Designing an antibody Fv against UPF0102 protein ASU35_07420

The target is the bacterial UPF0102 protein ASU35_07420: MNTRKIGKEKEESALCYLSEHGYKILEQNFYTRYGEIDLIGKEDSYLVFIEVKYRSTSKNGVPEAAVTLQKQRKIIRAARYYLYKKGLPEDTPVRFDVLSVLGKEYRLIKNAFEIGG

The starting Fv, with VH and VL each numbered sequentially: VH: QVQLQQSGPRLVRPSQTLSLTCAISGDSISAERTFWSWIRQSPSRGLEWLGRTVVGGNPHNDYAVSVKSRITVNPDTSRNQFTLQLNSVTPEDTALYYCARERRLSEETSEYAFDYWGQGTLVTVSS VL: QSALTQPASVSGSPGQSITISCTGTSSDVGDDYDVNWYQQHPDKAPKVLLYENSKRASGVSSRFSGSKSGNTASLTISGLQAEDQADYHCSSVIKMLGLVFGGGTKLTVL

Computed backbone of the complex, before any changes:
């Protein structure tokens, strides 16, 4: 549920959407013992870690793209592990985005959460 | 039923390479969100995670710092198995070696656990 | 040394409850690390009992429970039975140290 398994067609559609919005996707489905990251890419000079959330309903006034604090911590740990594995500095500019998907509707939330909390 | 079947030599001479194989039945080595690990156990150090290979999703390997310079874990998708190679062994590498599967035990968690283990192979390193 | 410290042994009588601790050796572990617990009978491979501090693996009796407070995780076994006599291992991911196991605890049922 929290780490949604992307079907091949839905995964390709999400990648196309992100590419049209200036993202270059580098990695997919980065599963680690520290946590899981759906997509890793670059946009606007940032190394971006992207959580893809598939919604079953649209609710007004509810942040449908919210990621729990526990999930945020696991994504951050996985991101730090990625930097380590790629030999990138700990001060590499990074960002955590959420791509919310309802059918064919996409909502991209840049900088959805930050390291530190 | 998932089973991990270990094989390989039980006696290895110092300075040689320890090589073990873990054959998987009842699951695919390429399964999503699944890690394949080697773990050893000795009286002096207890259980020691050595390394893992991840084949499904974004393939990668991780190795424990203590053995990182000497270890290789190789998946073989065509035979549905993975191997441990530990180079330049010494008598301190004498241990009971296990392979194990790491998976999420429910869809509600992002934590991995070793849910299936091989039966173990006691490897003695001596002249 | 393991970054996870367990007592070497604990003992209890049938019907009693016992607790086995698993403590991080440094504040670097923090409050957000998760601990798994494994049971190992003599001459057998370990099997998972608990994951994510307190969640029971499939088929594990409710007599096994877990908790975590600060840097210490605890495995509690209530209603001790003879077959609970085994070694118990905790494990966790410790920052960039990778996956580590505690030293193990031998439980004796008297």
């Amino acid at each position: 549920m929290n780490t949604r398994k992307i079907g091949k067609e839905k995964e390709e559609s999400a990648l196309c959407y992100l590419s049209e919005h200036g993202y270059k996707i580098l990695e997919q489905n980065f599963y680690t013992r520290y946590g899981e990251i759906d997509l890793i890419g670059k946009e606007d000079s940032y190394l971006v870690f992207i959580e893809v959330k598939y919604r079953s309903t649209s609710k007004n006034g509810v942040p449908e793209a919210a990621v729990t604090l526990q999930k945020q911590r696991k994504i951050i740990r996985a991101a730090r592990y990625y930097l380590y594995k790629k030999g990138l500095p700990e001060d590499t500019p990074v960002r955590f985005d959420v791509l919310s998907v309802l059918g064919k509707e996409y909502r991209l939330i840049k900088n959805a959460f930050e390291i530190g909390g | 039923q998932v089973q991990l079947q270990q094989s390989g030599p039980r006696l290895v001479r110092p300075s040689q390479t320890l090589s073990l194989t873990c054959a998987i039945s009842g699951d695919s080595i390429s399964a999503e969100r699944t890690f394949w690990s080697w773990i050893r156990q000795s009286p002096s150090r207890g259980l020691e995670w050595l390394g893992r290979t991840v084949v499904g999703g974004n393939p990668h390997n991780d190795y424990a710092v203590s053995v990182k310079s000497r270890i290789t874990v190789n998946p073989d998708t065509s035979r549905n198995q993975f191997t441990l190679q530990l180079n330049s062994v010494t008598p301190e590498d004498t241990a009971l070696y296990y392979c194990a599967r790491e998976r999420r035990l429910s869809e509600e968690t992002s934590e991995y656990a070793f849910d299936y283990w091989g039966q173990g192979t006691l490897v003695t390193v001596s002249s | 040394q393991s970054a996870l410290t367990q007592p070497a042994s604990v003992s209890g009588s049938p019907g009693q409850s016992i607790t086995i601790s698993c403590t991080g050796t440094s504040s670097d572990v923090g409050d957000d690390y998760d601990v798994n617990w494994y049971q190992q009978h003599p001459d057998k491979a370990p099997k998972v009992l608990l994951y994510e501090n307190s969640k029971r693996a499939s088929g594990v009796s409710s007599r096994f429970s877990g908790s975590k407070s600060g840097n210490t995780a605890s495995l509690t076994i209530s209603g001790l039975q003879a077959e609970d006599q085994a070694d118990y291992h905790c494990s966790s991911v410790i920052k960039m140290l990778g996956l580590v196991f505690g030293g193990g605890t031998k439980l004796t049922v008297l």

Nothing here is measured in a lab; all structures and outcomes are computed predictions.

1. The first design changes Y to H at VH position 112, in CDR-H3. The tyrosine rests against target R33 and E36 and hydrogen-bonds to the latter. Introducing histidine sharply lowers the predicted affinity, so the starting Fv remains the working design. No reliable bound structure emerges. The smaller ring probably cannot both cover the arginine and reach the glutamate.

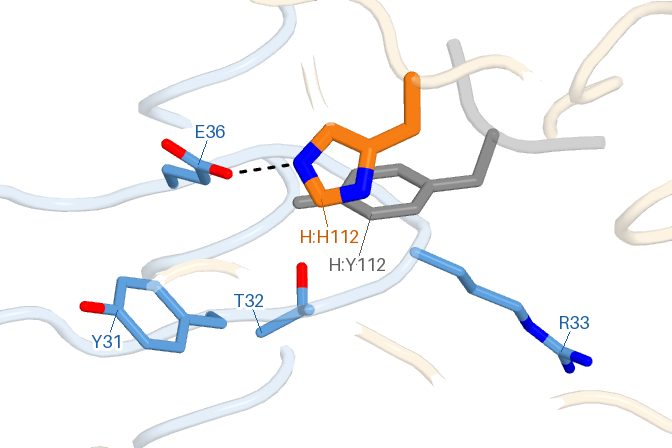
VH Y to H at position 112, with the old side chain gray, the new one orange, and target Y31, T32, R33 and E36 blue. These views use one predicted model apiece and draw its polar contacts as dashes; a bond that most other predictions lack is treated as absent in the text.

2. This design changes VH R to H at position 33, F to Q at 35 and Y to W at 112. In CDR-H1, VH R33 lies against target Y31 and salt-bridges target E36, while VH F35 covers target Y31, T32 and R33. VH Y112 meets target R33 and E36. Together, the changes greatly decrease the modelled affinity and are dropped. The binder's placement becomes uncertain, and no single mutation can be blamed.

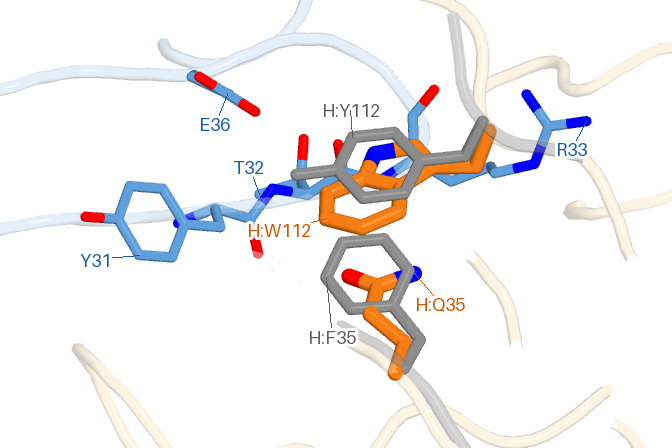
VH Y to W at 112 and F to Q at 35, overlaid on the working design's pose beside target Y31, R33 and E36.

3. In CDR-L1, D becomes T at VL position 34, where the aspartate forms a salt bridge with target K74. After this mutation, the binder is expected to bind about as before, and the working design stands. The threonine makes no lasting target contact, suggesting that the bridge adds little, as is common when water competes for charged groups.

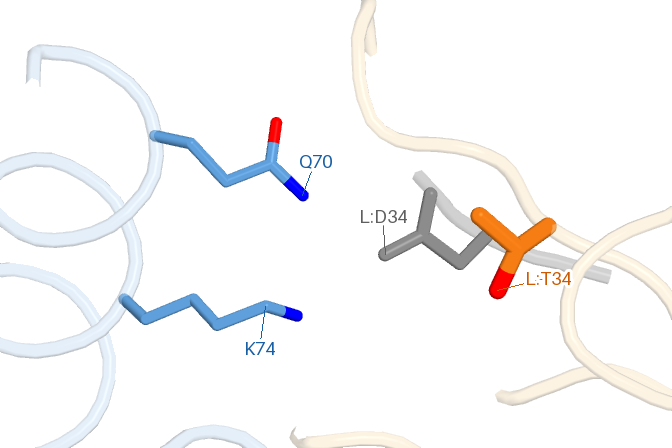
VL D to T at 34, with target Q70 and K74.

4. Here VH changes E to R at position 102 and R to Q at 104, and VL changes E to M at 52. In CDR-H3, VH E102 salt-bridges target R33 and VH R104 salt-bridges target E36. In CDR-L2, VL E52 hydrogen-bonds to target Q70. When these are tried, predicted binding drops steeply, and none is kept. There is no dependable pose. Losing complementary charges and placing arginine beside arginine are plausible causes, but the effects cannot be separated.

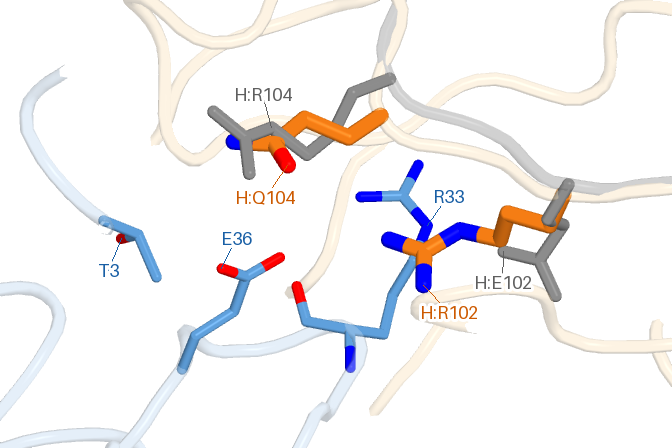
VH R to Q at 104 and E to R at 102, overlaid on the working design's pose beside target R33 and E36.

5. The next VH mutations are E to D at position 32, R to N at 33 and E to I at 102. VH E32 touches and hydrogen-bonds to target Y31, while VH R33 and E102 pair with target E36 and R33, respectively. The computed binding call is a large loss, and the set is discarded. The complex cannot be modelled with confidence, perhaps because asparagine and isoleucine cannot form salt bridges, though the shorter aspartate may also matter.

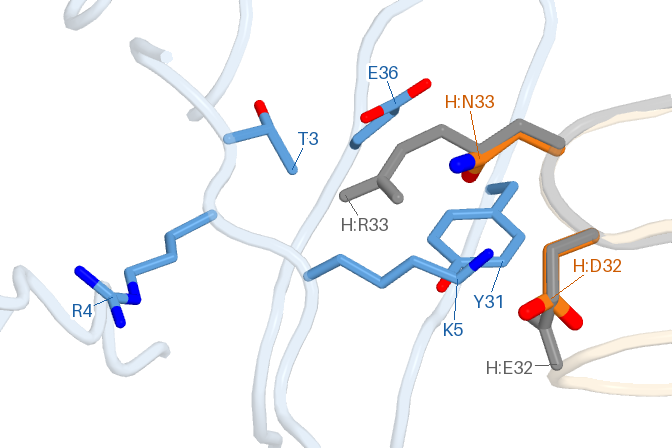
VH R to N at 33 and E to D at 32, overlaid on the working design's pose beside target Y31 and E36.

6. In CDR-H2, H becomes Y at VH position 60. The histidine hydrogen-bonds to the backbone of target Y31. Introducing tyrosine raises the predicted affinity, and this becomes the working design. VH Y60 keeps the hydrogen bond and also leans on target F30, so added aromatic packing is the likely benefit. Elsewhere, VL D32 gains a salt bridge with target R73, and VH D62 loses its packing against target Y81.

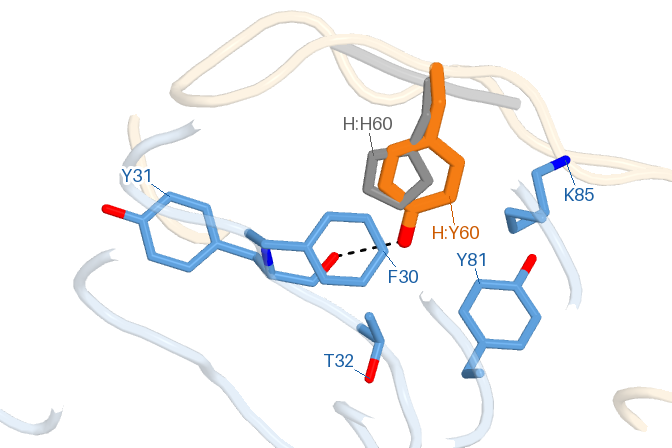
VH H to Y at 60, with target F30, Y31, Y81 and K85.

7. This design changes VH R to N at position 33, VH Y to N at 60 and VL G to S at 98. VH R33 contacts target Y31 and E36, VH Y60 contacts target F30 and Y31, and the CDR-L3 glycine just grazes target Y34. These changes strongly decrease the expected affinity and are not retained. No trustworthy pose results. Either asparagine could sacrifice useful packing, and the serine's effect is unknown.

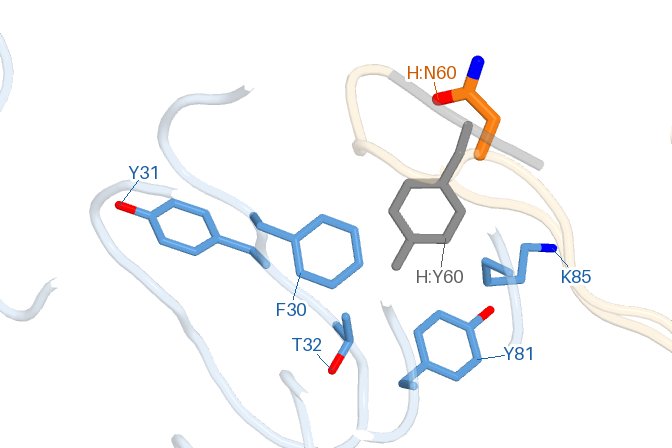
VH Y to N at 60, with target F30, Y31, Y81 and K85.

8. Now R becomes V at VH position 33 alone, replacing the side chain that lies along target Y31 and pairs with target E36. After this mutation, the binder is predicted to bind far more loosely, so arginine stays. The new contacts cannot be assigned, but short, branched valine presumably lacks both the reach and the charge for this site.

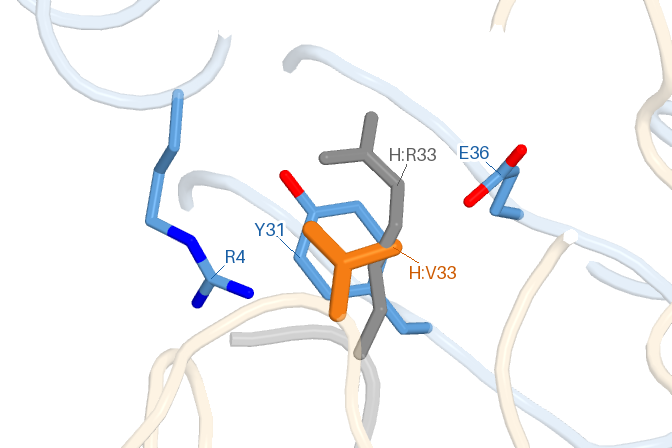
VH R to V at 33, with target R4, Y31 and E36.

9. The same arginine, in contact with target Y31 and E36, is mutated from R to L at VH position 33. With leucine tried, modelled binding falls sharply, and the working design is unchanged. Again the pose is uncertain. A larger hydrophobic side chain apparently does not make up for arginine's length and charged tip.

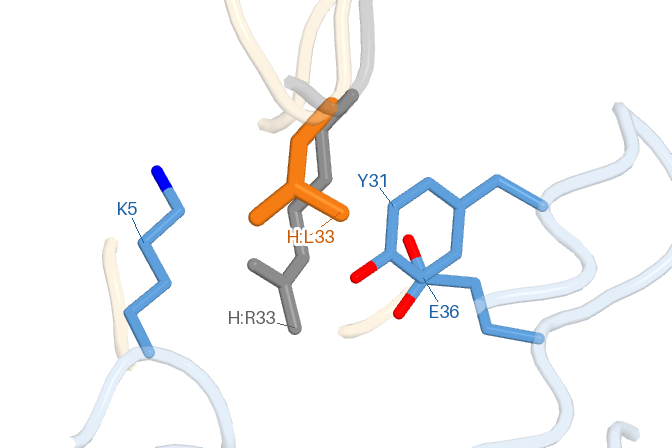
VH R to L at 33, with target K5, Y31 and E36.

10. Next, F becomes I at VH position 35, where the ring sits against target Y31, T32 and R33. The predicted binding call is a large loss, so phenylalanine remains. No convincing complex is obtained. Since isoleucine is also hydrophobic, the broad, flat shape of the ring probably matters here.

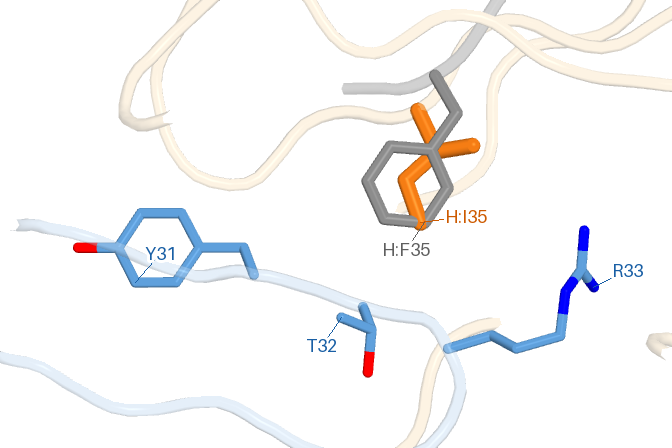
VH F to I at 35, with target Y31, T32 and R33.

11. In CDR-H2, N becomes S at VH position 58. The asparagine touches target E27 and F30, hydrogen-bonds to that glutamate, and pairs its backbone with that of target N29. Introducing serine greatly raises the predicted affinity, and it joins VH Y60 in the working design. VH S58 keeps those contacts and adds hydrogen bonding to the backbone of target Q28, including a backbone-to-backbone link. The smaller side chain probably lets the loop settle closer to the target strand. VL D34 loses its bridge to target K74, which already seemed dispensable in design 3.

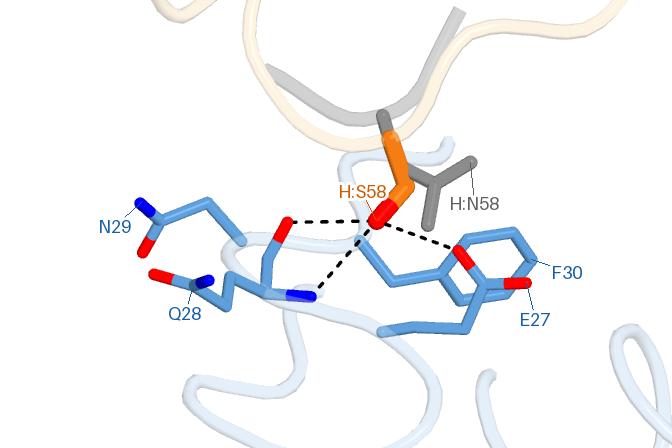
VH N to S at 58, with target E27, Q28, N29 and F30.

12. In CDR-L3, VL changes V to T at position 93, M to Y at 96 and L to M at 97. The valine touches target R33 and Y34, the methionine touches target Y81 and Y84, and the leucine has no consistent contact. The combined change increases the computed affinity, and all three enter the working design. VL T93 hydrogen-bonds to target R33, VL Y96 rests on target Y84, and VL M97 spreads across target T32, R33, Y34 and Y81. The backbones of VL I94, Y96 and M97 hydrogen-bond to target Y34. VH Y60 gains contact with target K85, while VL D32 loses a bridge to target R77. A closer fit around target Y34 may explain the gain, but no mutation can be credited alone.

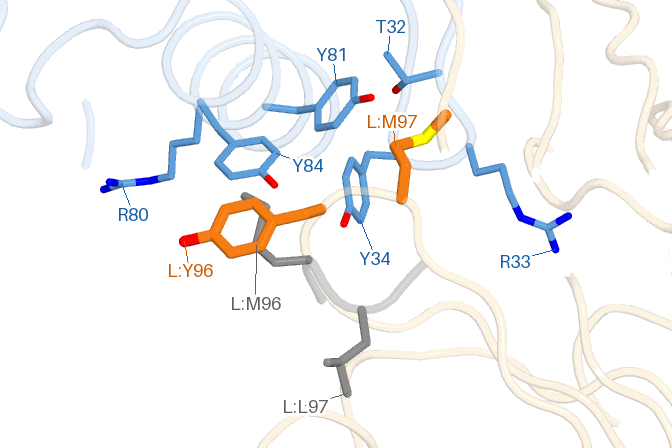
VL M to Y at 96 and L to M at 97, with target R33, Y34, Y81 and Y84.

13. This design changes VH F to T at position 35, VH G to T at 57 and VL Y to V at 96. The phenylalanine covers target Y31 through R33, the glycine brushes target Q28, N29 and Y31, and the tyrosine engages target Y34 and Y84. Afterward, the binder is expected to bind much more loosely, and the set is dropped. The pose shifts: VH T35 touches only target R33, VH T57 meets target N29, and VL V96 meets target Y81 and Y84. VH E32 and R33 also lose target Y31. Removing the ring at VH 35 is a likely contributor, given design 10.

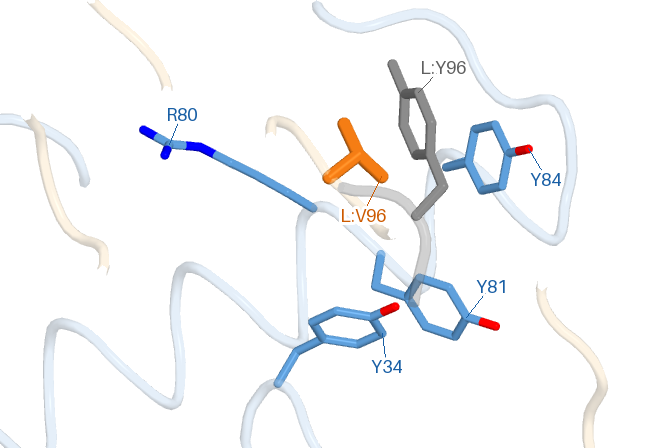
VL Y to V at 96, with target Y34, R80, Y81 and Y84.

14. Here VH changes R to Y at position 33, and VL changes T to Y at 93 and K to M at 95. The arginine contacts target Y31 and E36, the threonine hydrogen-bonds to target R33, and the lysine skims target Y34. When these are tried, predicted binding drops, and the working design stands. VH Y33 retains target Y31 but loses the salt bridge. VL Y93 trades its hydrogen bond for packing against target R33 and Y34, and VL M95 reaches target Y34, R77 and Y81. CDR-H3 gains polar contacts, while VH S58 and Y60 give up some of their interactions. The additions apparently fail to offset the losses, though each mutation's share is unclear.

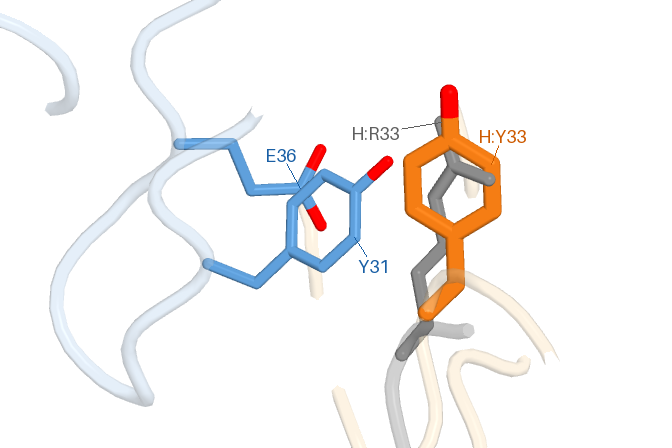
VH R to Y at 33, with target Y31 and E36.

The best overall is design 12, predicted to bind far better than the start, with a confidently modelled interface. It carries the new residues VH S58 and Y60 and VL T93, Y96 and M97: VH: QVQLQQSGPRLVRPSQTLSLTCAISGDSISAERTFWSWIRQSPSRGLEWLGRTVVGGSPYNDYAVSVKSRITVNPDTSRNQFTLQLNSVTPEDTALYYCARERRLSEETSEYAFDYWGQGTLVTVSS VL: QSALTQPASVSGSPGQSITISCTGTSSDVGDDYDVNWYQQHPDKAPKVLLYENSKRASGVSSRFSGSKSGNTASLTISGLQAEDQADYHCSSTIKYMGLVFGGGTKLTVL

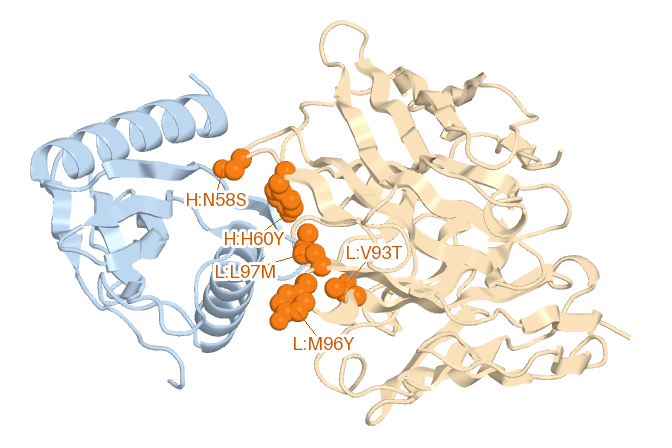
The final complex, with the target pale blue, the binder pale orange and the mutated side chains as orange spheres.

The predictions favor a binder that surrounds target Y31 through E36 with aromatic rings and complementary charges. Single mutations support a long, positive arginine at VH 33, a flat phenylalanine at VH 35 and a tyrosine at VH 112. Acidic VH E102 and basic VH R104 also look useful, although they are tested only in combinations.

Along the target strand from E27 to Y31, the predictions prefer a small, polar serine at VH 58 and an aromatic, hydrogen-bonding tyrosine at VH 60. Around target Y34, they favor polar T93, aromatic Y96 and flexible M97 in VL as a set, while the charge at VL 34 appears optional. They argue against putting uncharged residues at VH 33, removing the ring at VH 35 or shrinking the one at VH 112.